Interviewer: A lone tryptophan marks one edge of the site on our target, the arsenical resistance operon repressor ArsD from Syntrophothermus.

The target sequence is: MADEKVLVEVFDGKAVAIGCGCSAPCGSDEGCGADISWKEATEKLACDLSRTYGEKVEVKYVDTREKGIKAYPMIQRLAEVGYPFPIISIGGKPRLAGAIDVEQIQSMLDEVLSA

The starting antibody Fv is: VH: DVQLQESGPSLVKPSQTLSLTCSVTGDSLDGNFWSWIRKFPGNRLEYMGYVYSSGRARYNPSLKSRISITRDTSKNQYYLDLNSVTTEDTATYYCANSFYGYWGQGTLVTVSA VL: DIVLTQSPATLSVTPGNSVSLSCRASQSIYQVLHWYQQKSHESPRLLIKYARTRVSGIPSRFRGRGRGTRFRLSINSVETEDFGMYFCQQLLSHPYTFGGGTKLEIK

Computed backbone of the complex, before any changes:
């Protein structure tokens, strides 16, 4: 019965301010300003993974700000202990944080799909 | 309390293969990226590469033709082989998980005739 | 390869004073930067993960900040056990390179 695609979720959310905060020098383009769209980066990831895995893998962008972080209790706990967005879940389990590294994701997908 | 422990020879002759073992206790290799990092005289650190628990590996391009990183999940160990060593490969070698900040104690390997 | 440039190479300080160590990346690494301390004859010890998050058990006098290409590690009221080498490492793009280090030594 269940033909299961492996779900890759890219969770986006509010930047975590811990201790020193994100306070780069004022007026710097390299400061706290958002200079990347994780939604767009997730769309690129989806294309890259589709080329390698076809219909075996589904990629989903999840903006935790829309429903609120409380709708995602595991992601909330990770953000609270200082893991920066994006947080990447593979097969329902959070595995990666801070960036999208296609090679790391592929390593984990190869393992999951070979089972 | 995860612990990593390097083992292997402390002296290797030029042109030989340097082979090291990392034994991991307190956690399994599963689901993680396991690295080798070396520190040269003069305090320069070089990331050498990793093996993922499935056996897929990724190497620093500077070492790609000489390096192999493998693992044995049944022994909870992973390995470094560095071929055709020269005296410039003299360094302290660490096994590590850089994402979680786990490091072994390091083992000094001297390459000398 | 992403190059991390640490400055200064050596920093001499009297215990009780505060210091700030710099790490600059050759391209944006967002927040994917770790700070390590390494004392003589010891393995590196992770202090700060993801630029700003202090690892459990690390004293609050250690503070990380920065994003993008410019990062700093501050040590308020340096203690004698703080002397040693400090390294930054980026984990954005393989190979996960290190900075050249800053030696913190007693003045």
């Amino acid at each position: 019965m269940a033909d299961e695609k492996v779900l890759v979720e890219v969770f986006d959310g509010k930047a975590v301010a811990i201790g020193c905060g994100c306070s780069a020098p004022c007026g710097s383009d390299e400061g706290c300003g958002a200079d990347i769209s994780w939604k767009e980066a997730t769309e690129k990831l989806a294309c890259d993974l589709s080329r390698t895995y076809g219909e075996k893998v589904e990629v989903k962008y999840v903006d935790t700000r829309e429903k609120g972080i409380k709708a995602y209790p595991m992601i909330q706990r990770l953000a609270e202990v200082g893991y920066p967005f994006p947080i990447i879940s593979i097969g329902g389990k959070p595995r990666l944080a801070g960036a999208i590294d296609v090679e790391q994701i592929q390593s984990m997908l190869d393992e999951v799909l070979s089972a | 309390d995860v612990q990593l422990q390097e083992s292997g020879p402390s002296l290797v002759k030029p042109s030989q293969t340097l082979s090291l073992t990392c034994s991991v206790t307190g956690d399994s290799l599963d689901g993680n990226f396991w690295s080798w990092i070396r520190k040269f005289p003069g305090n320069r650190l070089e990331y050498m590469g990793y093996v993922y628990s499935s056996g897929r590996a990724r190497y620093n391009p500077s070492l790609k033709s000489r390096i192999s990183i493998t693992r044995d999940t049944s022994k909870n160990q992973y390995y470094l082989d560095l071929n055709s060593v020269t005296t410039e490969d003299t360094a302290t070698y660490y096994c590590a998980n850089s994402f979680y900040g786990y490091w072994g104690q390091g083992t000094l390997v001297t390459v000398s005739a | 390869d992403i190059v991390l440039t640490q400055s200064p190479a050596t920093l001499s300080v009297t215990p009780g004073n505060s210091v700030s160590l710099s790490c600059r990346a050759s391209q944006s690494i967002y927040q994917v930067l770790h700070w390590y301390q390494q004392k003589s004859h010891e393995s590196p010890r992770l202090l700060i993960k993801y630029a700003r998050t202090r690892v459990s058990g690390i004293p609050s006098r250690f503070r990380g900040r920065g994003r993008g290409t410019r990062f700093r590690l501050s040590i308020n009221s340096v203690e004698t056990e703080d002397f040693g080498m400090y390294f930054c490492q980026q984990l954005l793009s393989h190979p996960y390179t290190f900075g050249g280090g800053t030696k913190l030594e007693i003045k």

How does it sit?

Designer: Every structure and outcome here is computed, with nothing measured. Binder residues carry HC or LC, for heavy or light chain, and are numbered sequentially along each chain; unlabelled residues are the target's. The LC reaches Trp38 and the loops around Tyr83 and Gly98. The HC faces an acidic helix running from Glu103 to Glu111.

Interviewer: What does the first trial, HC Tyr50Phe/Arg56Asp, do?

Designer: It is far less likely to bind, by the model, and yields no reliable pose. In CDR-H2, HC Tyr50 only grazes Gln104 and Ser107, while HC Arg56 forms salt bridges with Glu103 and Asp110. Aspartate would plausibly repel those acids, though the swaps aren't tested separately.

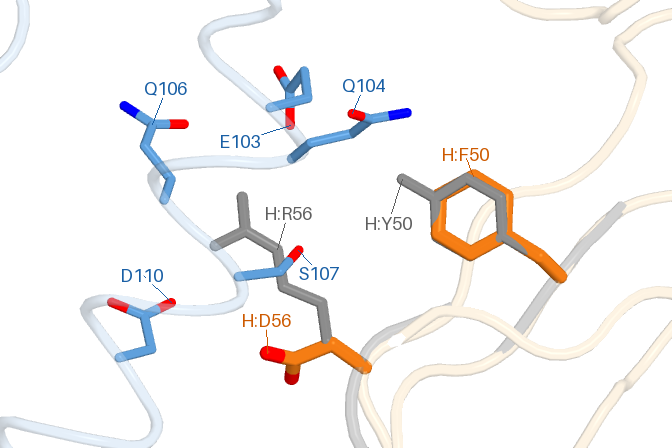
HC Tyr50Phe/Arg56Asp overlaid on the earlier pose near Glu103 and Asp110, with old side chains gray, new ones orange and target residues blue. Dashes in these pictures mark polar contacts in a single prediction; the description keeps to bonds found in a majority of the models.

Interviewer: And HC Ser53Asn, in the same loop?

Designer: The calculation strongly disfavors it. The serine just brushes Glu111, and the variant has no dependable placement. Asparagine may be too bulky, but so light a contact doesn't explain the result.

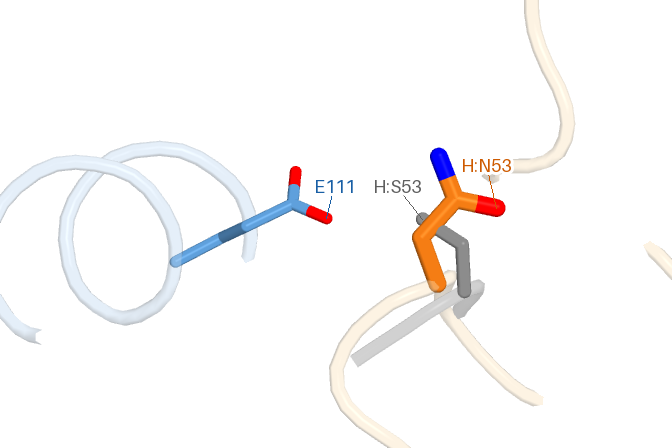
HC Ser53Asn overlaid on the earlier pose beside Glu111.

Interviewer: How about HC Phe33Tyr/LC Thr53Val?

Designer: The pair is inferior by the score. In CDR-H1, HC Phe33 rests against Gln104, Ser107 and Met108; tyrosine keeps only Gln104, hydrogen-bonding to its backbone. In CDR-L2, valine trades threonine's hydrogen bond to the Gly82 backbone for packing across Val81, Gly82 and Tyr83. HC Arg58 and LC Tyr96 also lose their hold on Asp101.

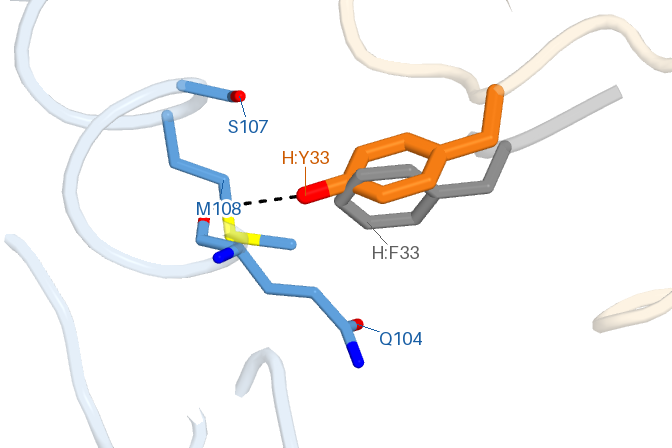
HC Phe33Tyr with Gln104, Ser107 and Met108.

Interviewer: And HC Phe33Tyr alone?

Designer: That is predicted to destabilize the complex severely, leaving no trustworthy pose. The added hydroxyl may disturb the ring's seat on the helix, although that doesn't explain why it fares worse alone.

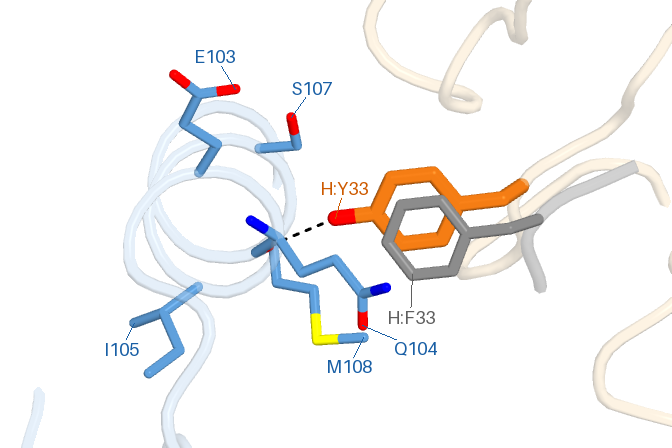
HC Phe33Tyr near Gln104, Ser107 and Met108.

Interviewer: What happens with HC Tyr52Ser/LC Tyr96Leu?

Designer: It is far inferior by the score, and the model cannot place it with confidence. HC Tyr52 hydrogen-bonds to Arg95 and Glu111 and covers Ser107 and Met108. LC Tyr96, in CDR-L3, hydrogen-bonds to Asp101 and Gln104. Serine lacks the reach and leucine the hydroxyl, so either could be responsible.

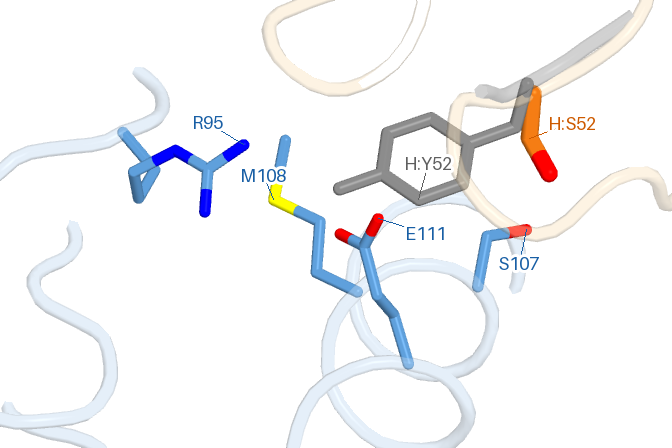
HC Tyr52Ser overlaid on the earlier pose near Arg95, Met108 and Glu111.

Interviewer: Next is LC Thr53Ile.

Designer: The calculation favors it, making it the best design so far. Isoleucine gives up the Gly82 backbone hydrogen bond and spreads over Val81, Gly82 and Tyr83, while LC Tyr50 picks up Ala97. Nonpolar coverage seems to outweigh both the lost bond and a new like-charge approach of HC Asp30 to Glu111.

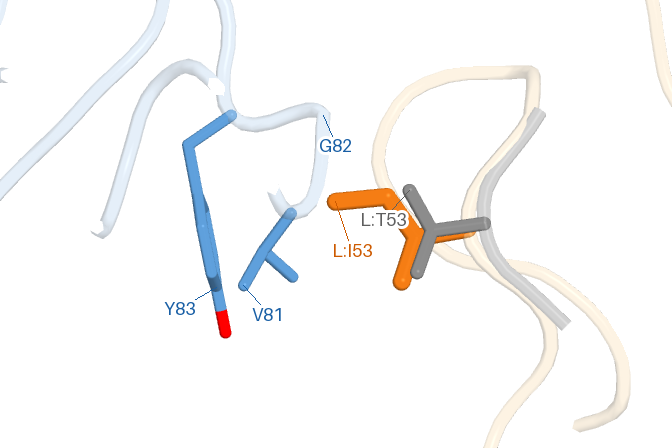
LC Thr53Ile with Val81, Gly82 and Tyr83, the old binder overlaid on the new pose.

Interviewer: With that isoleucine kept, what about LC Val32Gln/Lys49Gln?

Designer: It is less likely to bind, by the model. In CDR-L1, the valine lies against Gly98; glutamine adds Ala99 and a hydrogen bond to the Ala97 backbone. But the framework's LC Lys49 hydrogen-bonds to Tyr83, which its replacement hardly reaches. That loss, or the cost of burying a polar amide, could account for the drop.

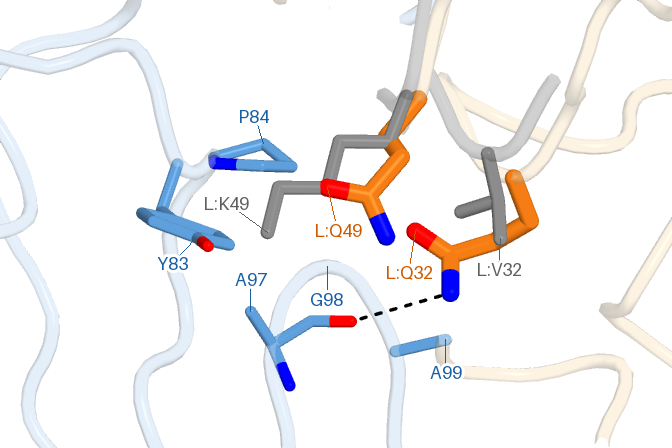
LC Val32Gln/Lys49Gln near Tyr83, Ala97, Gly98 and Ala99.

Interviewer: And HC Phe99Trp/LC Leu92Phe?

Designer: These are predicted to stabilize the complex, and both carry forward. In CDR-L3, leucine only skims Ala99 and Asp101, whereas phenylalanine settles against Ala99. In CDR-H3, tryptophan makes less contact with Gln104 than phenylalanine does. The LC ring offers a plausible explanation, but neither swap is isolated.

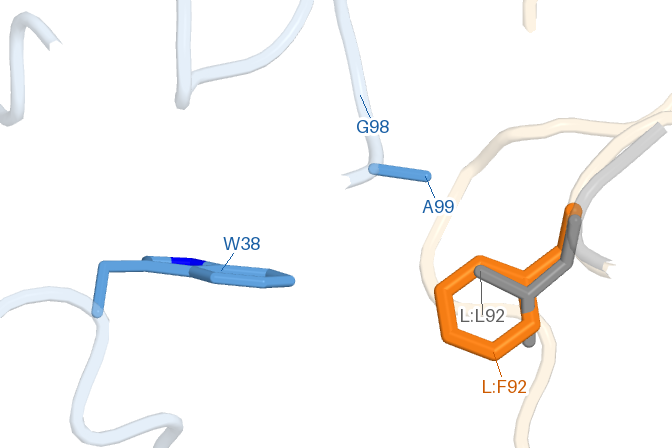
LC Leu92Phe near Trp38, Gly98 and Ala99.

Interviewer: How does HC Phe33Tyr fare on this background?

Designer: It is disfavored by the calculation. The ring retains Gln104, Ser107 and Met108 and adds the Gln104 backbone hydrogen bond, while the framework's LC Arg70 leaves Asp29. The local contacts don't explain the decline.

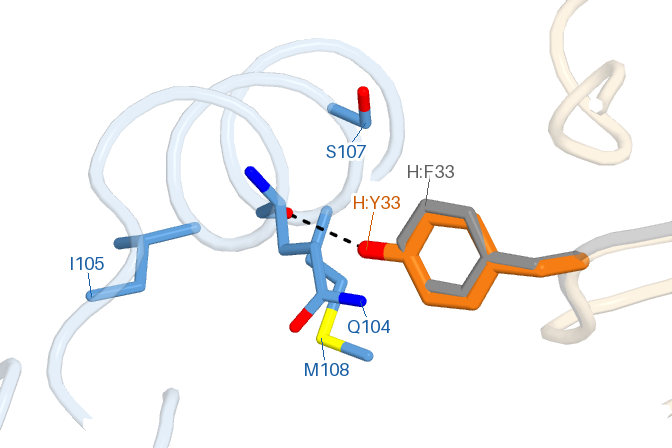
HC Phe33Tyr beside Gln104, Ile105, Ser107 and Met108.

Interviewer: What about LC Arg52Val, in CDR-L2?

Designer: The score is essentially level, so arginine stays. It lightly touches Val16, Ile18 and Gly82, while valine nestles against Ile18. This position seems to contribute little either way.

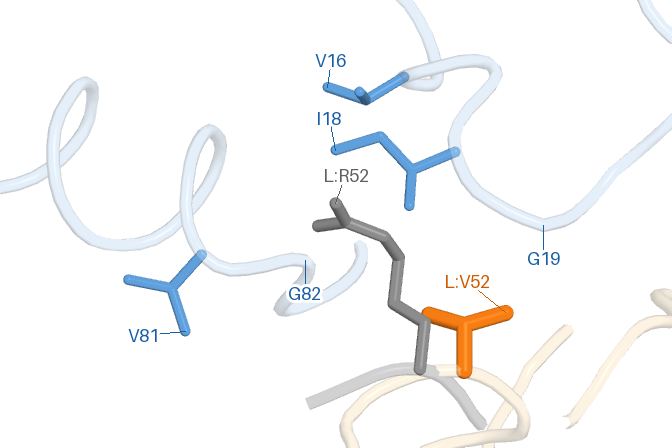
LC Arg52Val near Val16, Ile18 and Gly82.

Interviewer: And its neighbor, LC Ile53Ala?

Designer: That is predicted to destabilize the complex. Alanine reaches only Gly82, abandoning Val81 and Tyr83, and LC Arg70 loses Asp29. This suggests the patch needs a nonpolar side chain large enough to span it.

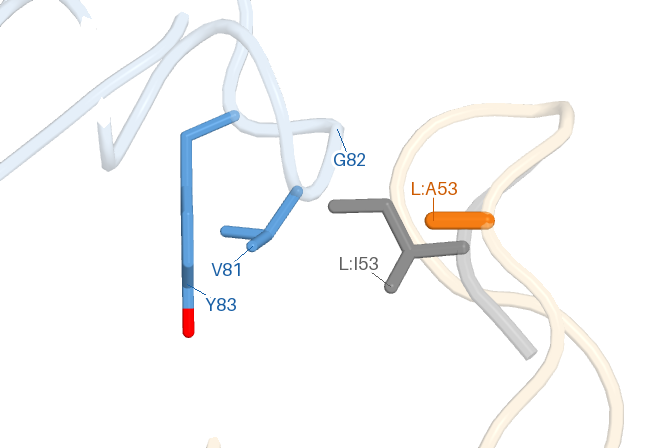
LC Ile53Ala with Val81, Gly82 and Tyr83.

Interviewer: What does LC Tyr30Asn do in CDR-L1?

Designer: It is more likely to bind, by the model, and becomes the best design so far. Tyrosine leans on Ile36 and Trp38; asparagine instead hydrogen-bonds to the backbones of Phe85 and Gly98. LC Phe92 takes over Ile36 and Trp38, and LC Arg70 shifts from Asp29 to Cys22. The small amide apparently satisfies exposed backbone while another ring covers the hydrophobic patch.

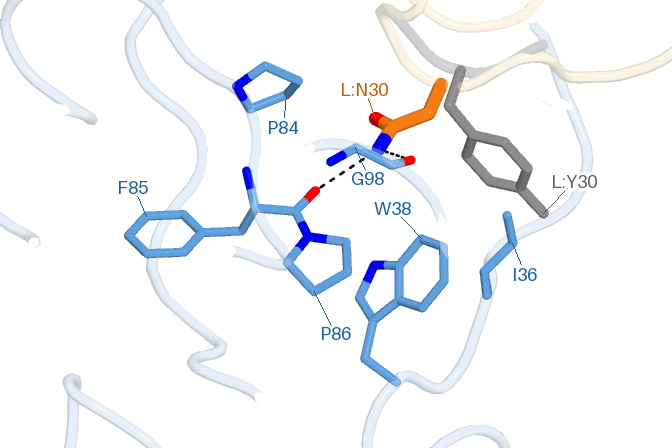
LC Tyr30Asn among Ile36, Trp38, Phe85 and Gly98.

Interviewer: Then LC Phe92Tyr?

Designer: The calculation has no real preference, so phenylalanine remains. Tyrosine holds Trp38 and Ala99 but loses Ile36, and LC Arg70 leaves Cys22. Either ring seems adequate.

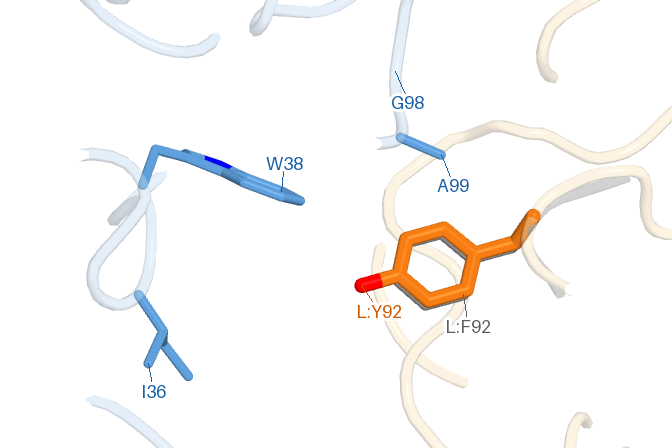
LC Phe92Tyr near Ile36, Trp38 and Ala99.

Interviewer: And HC Phe33Tyr in this setting?

Designer: It is about as likely to bind, by the model, and isn't kept. Tyrosine preserves the packing and bonds to the Gln104 backbone, but hydrogen bonds from the HC Gly31 backbone to Arg95 and from LC Tyr96 to Gln104 disappear. The hydroxyl's effect appears to depend on context, without giving a net gain.

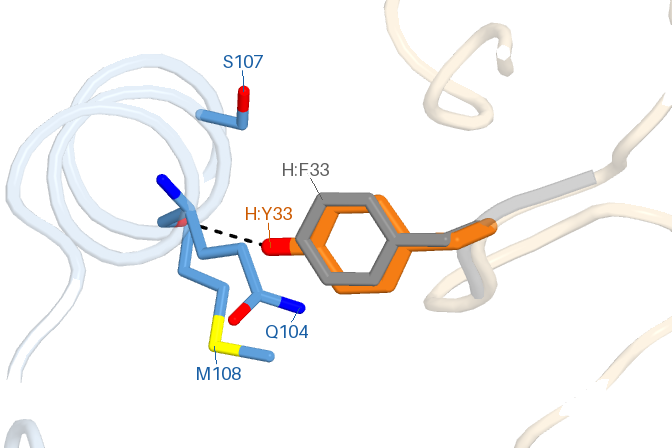
HC Phe33Tyr against Gln104, Ser107 and Met108.

Interviewer: What of HC Tyr50Ser/LC Val32Tyr?

Designer: It is heavily disfavored by the calculation, with no credible pose. HC Tyr50 only grazes Glu103 and Gln104, but may support neighboring side chains. LC Val32 sits against Gly98, where a ring might not fit. The blame can't be assigned.

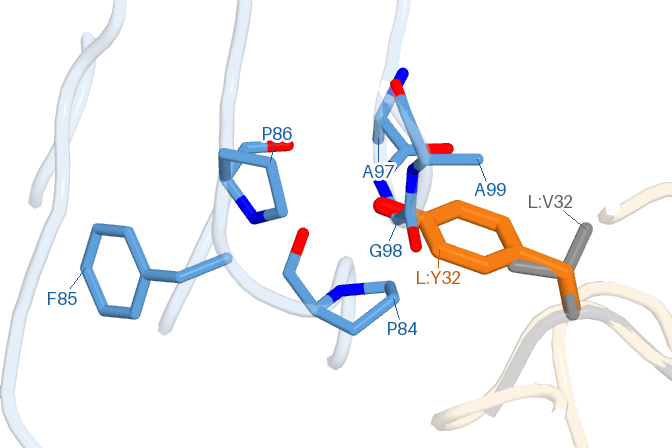
LC Val32Tyr overlaid on the earlier pose near Pro84, Ala97 and Gly98.

Interviewer: And HC Tyr52Arg?

Designer: Predicted stability is practically unchanged, so tyrosine stays. Arginine keeps Met108 and turns the Glu111 hydrogen bond into a salt bridge, and HC Ser54 replaces HC Ser53 in bonding to Glu111. However, both this position and HC Phe33 lose Ser107, and HC Gly31 releases Arg95. Gains and losses seem to cancel.

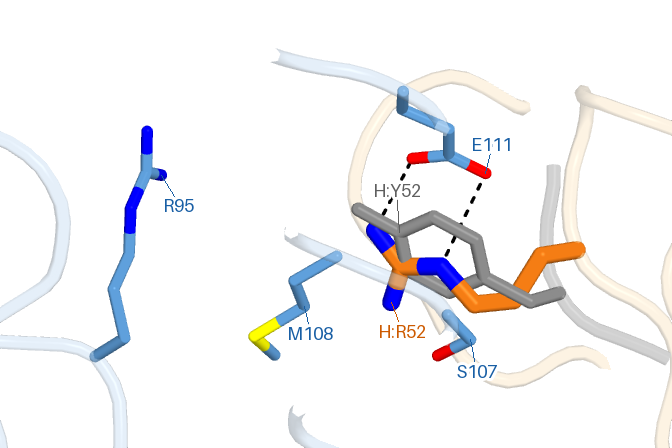
HC Tyr52Arg near Arg95, Ser107, Met108 and Glu111.

Interviewer: Which design is best overall?

Designer: The one carrying HC Phe99Trp and LC Tyr30Asn/Thr53Ile/Leu92Phe. It is far superior to the start by the score, with a confidently predicted interface.

Its sequence is: VH: DVQLQESGPSLVKPSQTLSLTCSVTGDSLDGNFWSWIRKFPGNRLEYMGYVYSSGRARYNPSLKSRISITRDTSKNQYYLDLNSVTTEDTATYYCANSWYGYWGQGTLVTVSA VL: DIVLTQSPATLSVTPGNSVSLSCRASQSINQVLHWYQQKSHESPRLLIKYARIRVSGIPSRFRGRGRGTRFRLSINSVETEDFGMYFCQQLFSHPYTFGGGTKLEIK

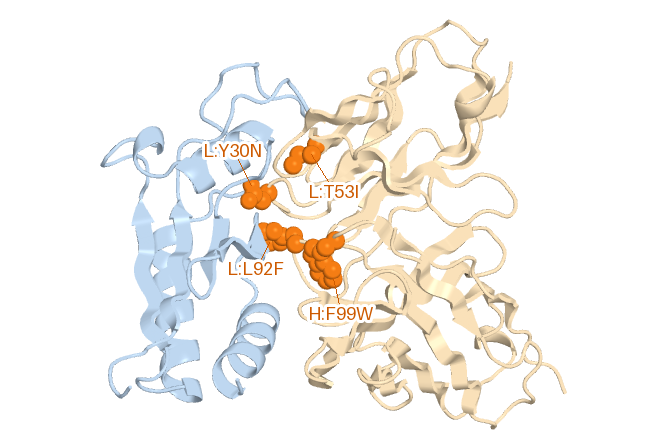
The final complex, with the target pale blue, the binder pale orange and side chains that differ from the start as orange spheres.

Interviewer: So what does this target want from a binder?

Designer: On the acidic side, the predictions favor keeping HC Arg56 against Glu103 and Asp110, HC Arg58 against Asp101, and LC Tyr96 bonded to Asp101 and Gln104. The helix surface around Met108 suits phenylalanine at HC 33 and a long side chain able to bond to Glu111, tyrosine or arginine, at HC 52.

Along the loops, they favor isoleucine at LC 53 across Val81 to Tyr83, a small amide at LC 30 for the Phe85 and Gly98 backbones, and an aromatic ring at LC 92 beside Trp38 and Ala99.

They argue against asparagine at HC 53, alanine at LC 53 and tyrosine at HC 33. On evidence from paired swaps only, they also discourage an acid at HC 56, shortening HC 52, and replacing HC Tyr50, LC Val32, LC Lys49 or LC Tyr96.